Designing a minibinder against an outer spore coat protein

A tryptophan on a β-strand, within reach of a partner's side chains, is the landmark of this site on an outer spore coat protein from Peptococcaceae. The binder was a 63-residue miniprotein, and a script chose the swaps, testing each step against the running best. The structures are models, and every effect on binding described here came from a calculation on the interface rather than from an experiment.

Target sequence: MGDMVQNQNRDMWGSKGPYREIITKAVCGSVSKNFVYTKFIKIQEKRIPTKVLGTSIHKFELQPAVMETIDHNQTGVLIRGSFEVNIWYSFDQGNFTDVIREPVKLAEVIPQDDFEGHVSKEFSVQVMLIKSPQCKSAALQSGNTVRIEIELGVYVEVLGETKLRVFVYQDSDEDES

Starting binder: MDKILESVKDIPGVSLERKQKGDKVKLKLKKNGKTISRFSMDEEEEKSLESQIIKLIKEKVKQ

Structure prediction before any mutation:
């Protein structure tokens, strides 16, 4: 029982042989981005706030991302989502505290040129959080307004159709004793 | 065990009352029989702000 010997053409430079073309999904572009937002939030006008005591972020959601046309000659990834910023504050000479809850919409564009790699054709976009939304600072401004800074970081991968040429080794049964 | 409630357990003359209705939480801080602060938040906020709430309580009772 022997293997059939197949002729394989390979020139001396290694440029020719039994190649196959594989069409597969591969990460063809990636980028990490850090976003910082400044928002001004009004506390109820009836209350005279005395201090911002803390902040928290809730109800974070991201919409599925897609590669989109930004203008006639450019494409990019739109990052869309929402979350709620909760500001814990004191009022009435510090005798009372309450929370104001502010919805925030996330809408960012990452141009294709910002991606590392070659993004020629894409199947899908994957977005991963590398820094969850955090309120970096919150301070009482004049009157009843709170200035907040919110940071988040994302890692974005574009998976695209990739055509590869791979060298194919032929299997052989060597036991010919 | 609620770390917020435990934060005052060994402080003489100080008590913390917690009431919850659905997701809404109200805390009442008392010192020597008098209410010195009232806190209002949601249960999830209570968890997220735990260390800040404890900090405020300790500041208020120290006065």
């Amino acid at each position: 029982m022997g293997d059939m010997v197949q002729n394989q053409n390979r020139d001396m430079w290694g440029s020719k042989g039994p190649y196959r073309e594989i069409i597969t999904k591969a990460v063809c572009g990636s980028v990490s981005k850090n976003f910082v937002y400044t928002k001004f939030i009004k506390i109820q006008e009836k209350r005279i706030p005395t201090k911002v005591l803390g902040t928290s972020i809730h109800k974070f959601e991201l919409q599925p991302a897609v590669m989109e046309t930004i203008d006639h000659n450019q494409t990019g990834v739109l990052i869309r989502g929402s979350f709620e910023v909760n500001i814990w504050y004191s009022f009435d000479q510090g005798n009372f505290t309450d929370v104001i809850r502010e919805p925030v919409k996330l809408a960012e564009v990452i141009p294709q040129d910002d991606f590392e790699g070659h993004v020629s054709k894409e199947f899908s976009v994957q977005v991963m959080l590398i820094k969850s939304p955090q309120c970096k600072s919150a301070a009482l401004q004049s009157g009843n307004t709170v200035r907040i800074e919110i940071e988040l970081g994302v890692y974005v991968e574009v998976l695209g159709e990739t055509k590869l040429r791979v060298f194919v080794y032929q299997d052989s049964d060597e036991d010919e004793s | 065990m609620d770390k917020i409630l435990e934060s005052v357990k060994d402080i003489p003359g100080v008590s913390l009352e917690r009431k919850q209705k659905g997701d809404k939480v109200k805390l009442k801080l008392k010192k020597n029989g008098k209410t010195i602060s009232r806190f209002s938040m949601d249960e999830e906020e209570e968890k997220s702000l735990e260390s800040q709430i404890i900090k405020l309580i300790k500041e208020k009772v120290k006065q």

At the start, the binder's third strand paired with the target's backbone at Asn95 and Thr97. Its second helix lay across the target's sheet, where binder Leu49, Gln52, Ile53 and Leu56 joined Met41 from the strand around the target's Trp88. Nearby, binder Asp42, Glu44 and Glu45 faced a polar patch containing the target's His58, Asn86 and Arg101.

1. Swapping phenylalanine 39 to isoleucine and glutamate 45 to valine raised predicted affinity sharply. On the binder's strand, Phe39 had rested against the target's Thr97, whereas Ile39 reached Trp88, a good partner for an aliphatic side chain. In the helix, Val45 kept only a contact with the target's Asn86, giving up the glutamate's salt bridge to Arg101 but also its uncomfortable proximity to Glu84. Binder Ser48 gained a hydrogen bond to His58, and Met41 reached Val99. Either swap could have driven the gain, and both entered the running best.

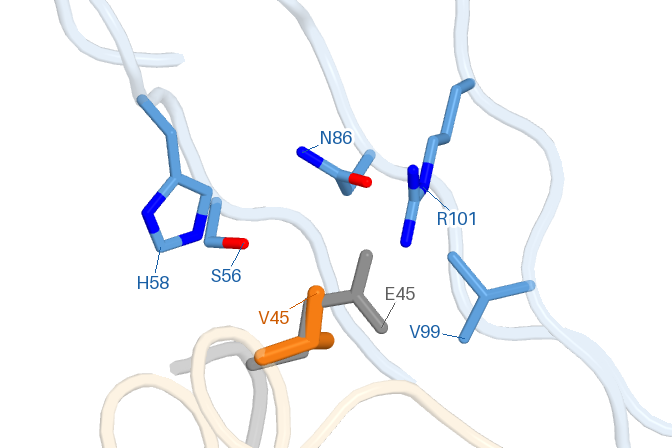
Glutamate 45 to valine near the target's His58, Asn86, Val99 and Arg101, with the old side chain gray, the new one orange and target residues blue. Dashes in these pictures mark polar contacts in a single prediction; the text goes by what most predictions agree on, which may be fewer bonds.

2. With isoleucine 36 changed to valine and isoleucine 39 to phenylalanine, the design ranked lower. Strand position 36 only grazed the target's Asn95 either way. The restored Phe39 left Trp88 for Thr97, and the recently gained contacts of binder Met41 and Ser48 disappeared. This suggested that position 39 influenced how the whole binder sat, though the swap was not tested alone.

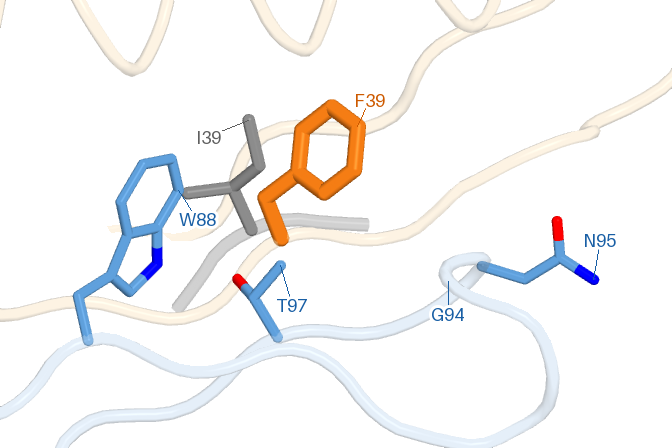
Isoleucine 39 to phenylalanine, with the target's Trp88, Asn95 and Thr97.

3. Arginine 38 to lysine, together with leucine 49 to tryptophan, was predicted to impair binding severely. Binder Arg38 had paired with the target's strand and leaned on Phe96, while Leu49 in the helix touched Trp88. The variant could not be placed reliably on the target. A bulky indole may have crowded the space beside Trp88, but the lysine could also have contributed.

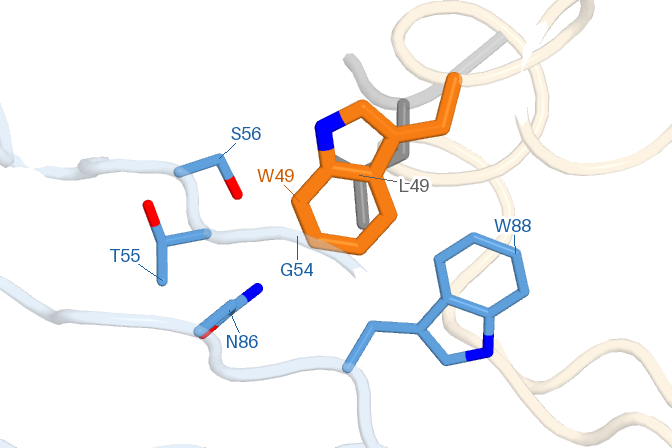
Leucine 49 to tryptophan, with the target's Gly54, Thr55 and Trp88.

4. Computed binding went far down after serine 37 to arginine and isoleucine 53 to leucine. Binder Ser37 had brushed the target's Gly94 and Asn95, and Ile53 had sat against Trp88. No dependable binding arrangement emerged, so it was unclear whether the long, charged arginine or the differently branched leucine was responsible.

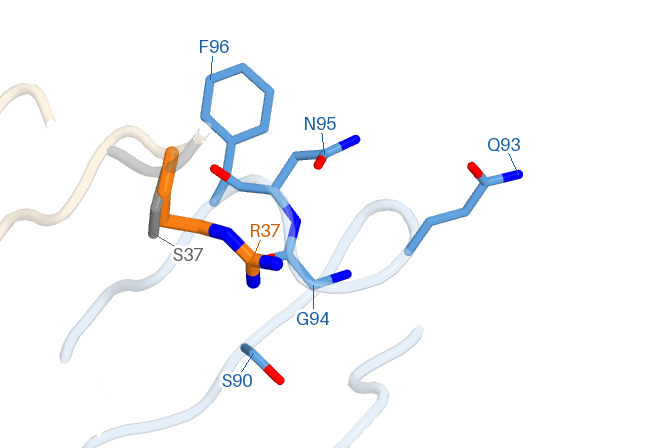
Serine 37 to arginine near the target's Gly94, Asn95 and Phe96, with the variant overlaid on the earlier design's pose.

5. Serine 40 to asparagine and glutamate 59 to tryptophan lowered predicted affinity. Binder Asn40 kept the serine's pairing with the target's Thr97, a backbone interaction that needs no particular side chain. Helix position 59 had no lasting target contact before or after. Binder Ser48 lost its hydrogen bond to His58, although neither swap obviously explained why.

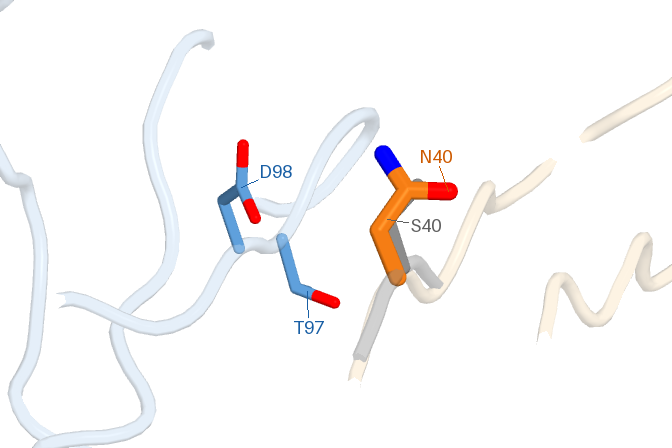
Serine 40 to asparagine, beside the target's Thr97 and Asp98.

6. On its own, serine 48 to valine made the design rank far lower. The serine, in the binder's helix, had hydrogen-bonded to the target's His58, and without it the model found no convincing placement. Valine lacks a hydroxyl, adds bulk and is a modest helix former, so this position probably called for something small and polar.

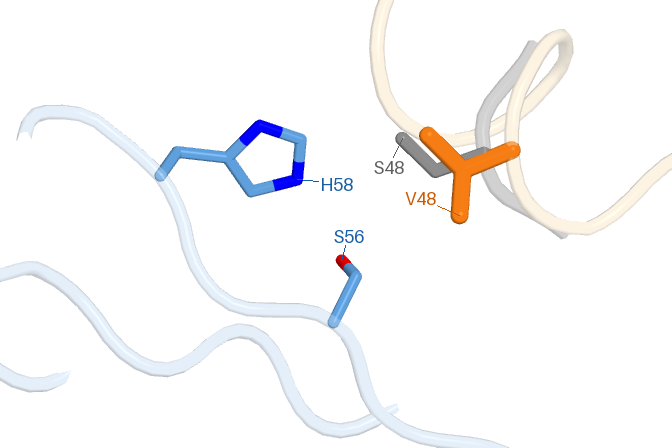
Serine 48 to valine, with the target's Ser56 and His58.

7. Predicted affinity decreased when glutamate 59 to tryptophan was tried alone. Neither side chain held a steady contact with the target, so the contacts offered no explanation. The swap was evidently costly without any help from the asparagine of step 5, perhaps through an effect on the binder's helix or overall charge.

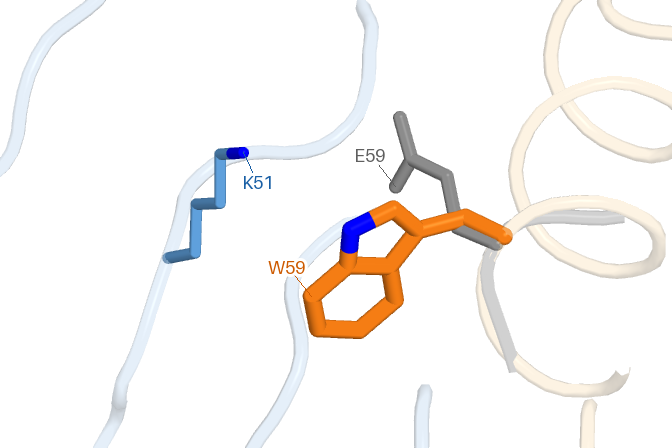
Glutamate 59 to tryptophan, shown with the target's Lys51.

8. Aspartate 42 to glutamine plus valine 45 to leucine brought a large fall in predicted affinity. Neutral Gln42 on the binder's strand still touched the target's Arg101 but could not form a salt bridge. The longer Leu45 reached His58 and Val99 as well as Asn86, while binder Glu44 abandoned His58 for Arg101. Wider contact at position 45 did not make up for this rearrangement, though the two swaps could not be judged separately.

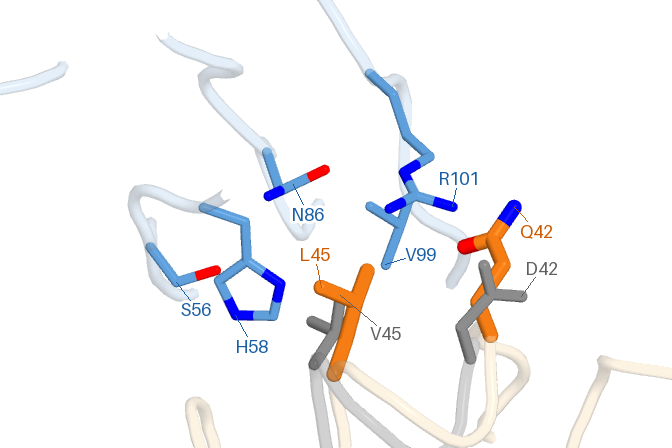
Valine 45 to leucine and aspartate 42 to glutamine, with the target's His58, Asn86, Val99 and Arg101.

9. The design carrying leucine 49 to alanine and glutamate 59 to aspartate ranked much lower. The binder settled in a different position, with Ala49 just grazing the target's Phe40 where the leucine had met Trp88. Position 59 still had no regular partner. Losing most of a hydrophobic side chain plausibly loosened the hold on Trp88, though aspartate, which suits helices poorly, may have added to the cost.

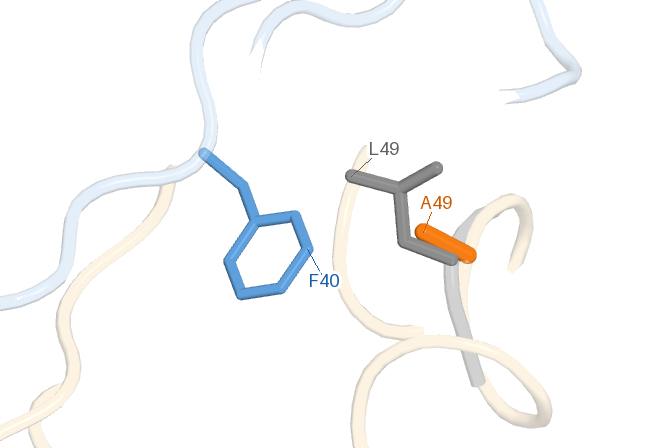
Leucine 49 to alanine near the target's Phe40, with the old binder overlaid on the new pose.

10. Glutamate 44 to phenylalanine left computed binding about level. The ring, on the binder's helix, lay against the target's His58 without the glutamate's hydrogen bond. Binder Arg38 lost its strand pairing, while Ser40 gained backbone hydrogen bonds and Asp23 formed a salt bridge with Arg101. Gains and losses seemed to cancel, and the running best kept Glu44.

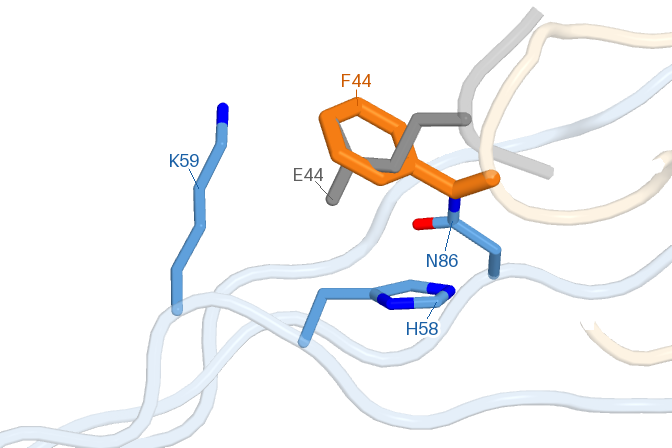
Glutamate 44 to phenylalanine, with the target's His58, Lys59 and Asn86.

11. Isoleucine 39 to leucine with glutamate 44 to aspartate made little difference to predicted affinity. Binder Leu39 touched the target's Thr97 instead of Trp88. Asp44 preserved the hydrogen bond to His58 and added a salt bridge to Arg101, but came close to the negatively charged Glu84. These effects may have offset one another, and neither swap was kept.

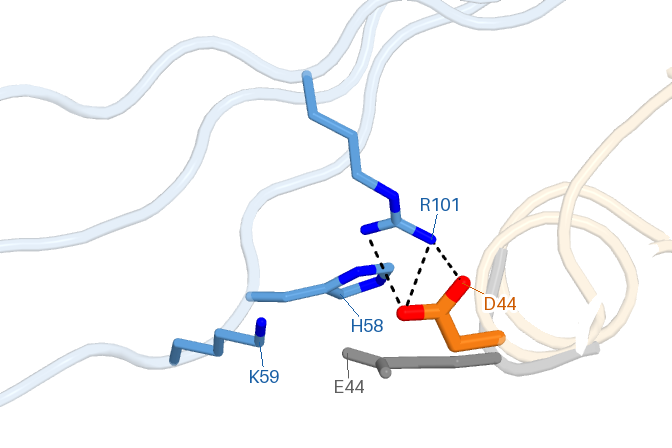
Glutamate 44 to aspartate, with the target's His58, Lys59 and Arg101.

12. After glutamate 44 to threonine and glutamate 59 to aspartate, predicted affinity fell steeply. Binder Thr44 scarcely reached the target's His58, which glutamate, aspartate and phenylalanine had all engaged. Keeping hold of that histidine may therefore have mattered more than charge at position 44. Asp59 made no steady contact, but could have shared responsibility.

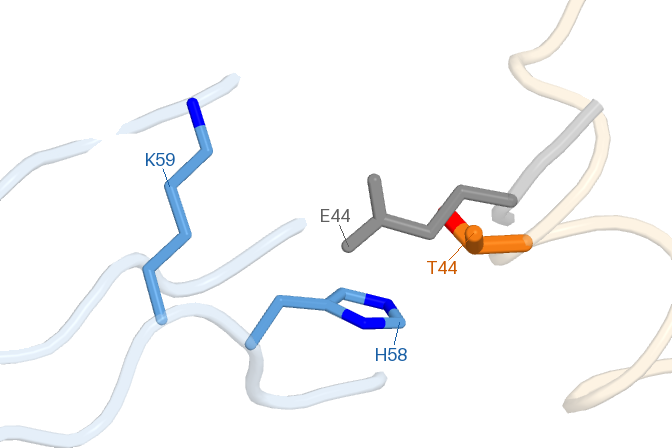
Glutamate 44 to threonine, beside the target's His58 and Lys59.

13. Pairing isoleucine 39 to phenylalanine with glutamate 59 to alanine sent computed binding far down. As in step 2, binder Phe39 met the target's Thr97 instead of Trp88, and Met41 lost Val99. This time Glu44 also lost its hydrogen bond to His58. Ala59 had no steady partner, so the contacts did not show why this drop was the deeper one.

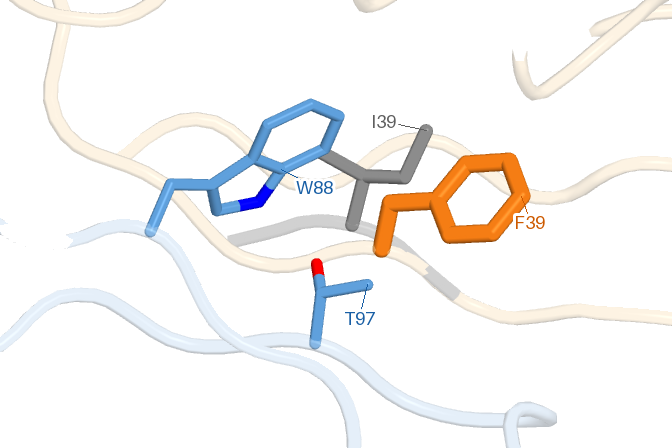
Isoleucine 39 to phenylalanine, with the target's Trp88 and Thr97.

14. The single swap of aspartate 42 to glycine was predicted to impair binding. The salt bridge to the target's Arg101 vanished, along with binder Glu44's hydrogen bond to His58. Binder Asp23 took up Arg101 instead, without restoring the ranking. The aspartate probably helped through its charge, and glycine may also have made the strand too flexible.

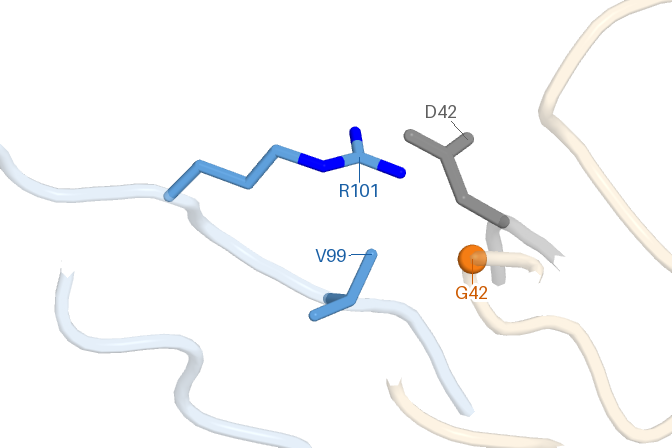
Aspartate 42 to glycine, with the target's Val99 and Arg101.

15. Serine 48 to glutamate and glutamate 59 to lysine produced a large decrease in predicted affinity. The binder, deprived of Ser48's hydrogen bond to the target's His58, could not be positioned with confidence. Glutamate can accept hydrogen bonds, so its length or charge may have been the obstacle, consistent with a need for a small residue here. The charge reversal at position 59 clouded that reading.

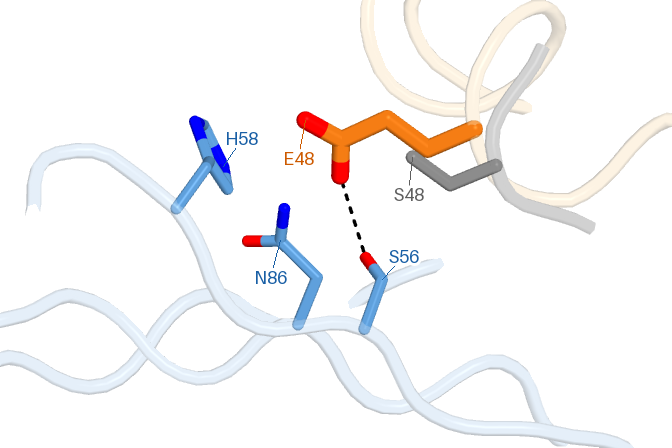
Serine 48 to glutamate, with the target's Ser56, His58 and Asn86.

16. With glutamine 52 to lysine, computed binding went up. The glutamine in the binder's helix had pressed on the target's Trp88, whereas the lysine only skimmed Leu53, Gly54, Thr55 and Trp88. No new salt bridge appeared to explain the gain, though a flexible side chain may have fitted this edge of the cluster more easily. Lys52 joined the running best.

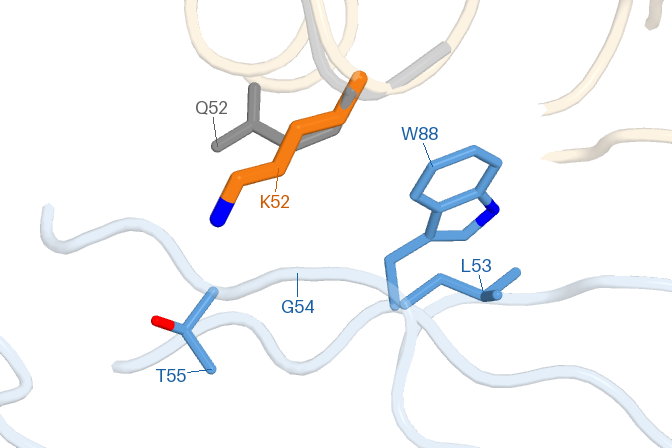
Glutamine 52 to lysine, with the target's Leu53, Gly54, Thr55 and Trp88.

17. Leucine 27 to methionine and serine 37 to asparagine increased predicted affinity. Position 27, on the binder's second strand, made no steady target contact in either form. Asn37 turned the serine's faint touch into a hydrogen bond with the backbone of the target's Gly94, a natural role for an amide beside a loop. Binder Ser40 also settled against Asp98, and Lys52 against Gly54. The new bond was a plausible cause, but the swaps were only tested together, and both were kept.

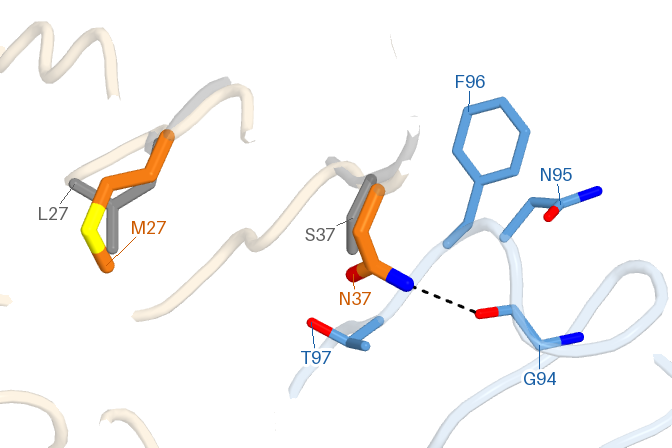
Serine 37 to asparagine and leucine 27 to methionine, with the target's Gly94, Asn95, Phe96 and Thr97.

The design from step 17 was the overall best, combining Met27, Asn37, Ile39, Val45 and Lys52. It ranked far higher than the starting binder, and its interface was modelled with confidence.

Final binder: MDKILESVKDIPGVSLERKQKGDKVKMKLKKNGKTINRISMDEEVEKSLESKIIKLIKEKVKQ

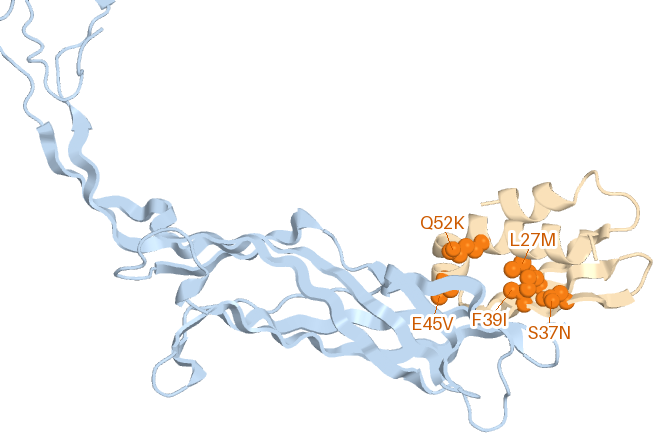
The whole final complex, with the target pale blue, the binder pale orange and side chains that differ from the start as orange spheres.

For this target, the predictions favored a strand paired with Asn95 and Thr97 through binder positions 38 and 40, and a hydrophobic cluster around Trp88 made of binder Met41, Ile39, Leu49, Ile53 and Leu56. At the margins they favored lysine at 52 and, less certainly, asparagine at 37 to reach the target's Gly94.

At the polar patch, the preferred binder had a small hydroxyl side chain at 48 for the target's His58, an acid at 42 for Arg101, a compact valine at 45 against Asn86, and a residue at 44 able to engage His58. The predictions argued against larger residues at 48 and against removing the charge at 42. On the evidence of paired swaps only, they also discouraged phenylalanine at 39 and anything much larger or smaller than leucine at 49. Glu59 was best left alone, since every design that replaced it ranked lower even though it had no steady contact with the target.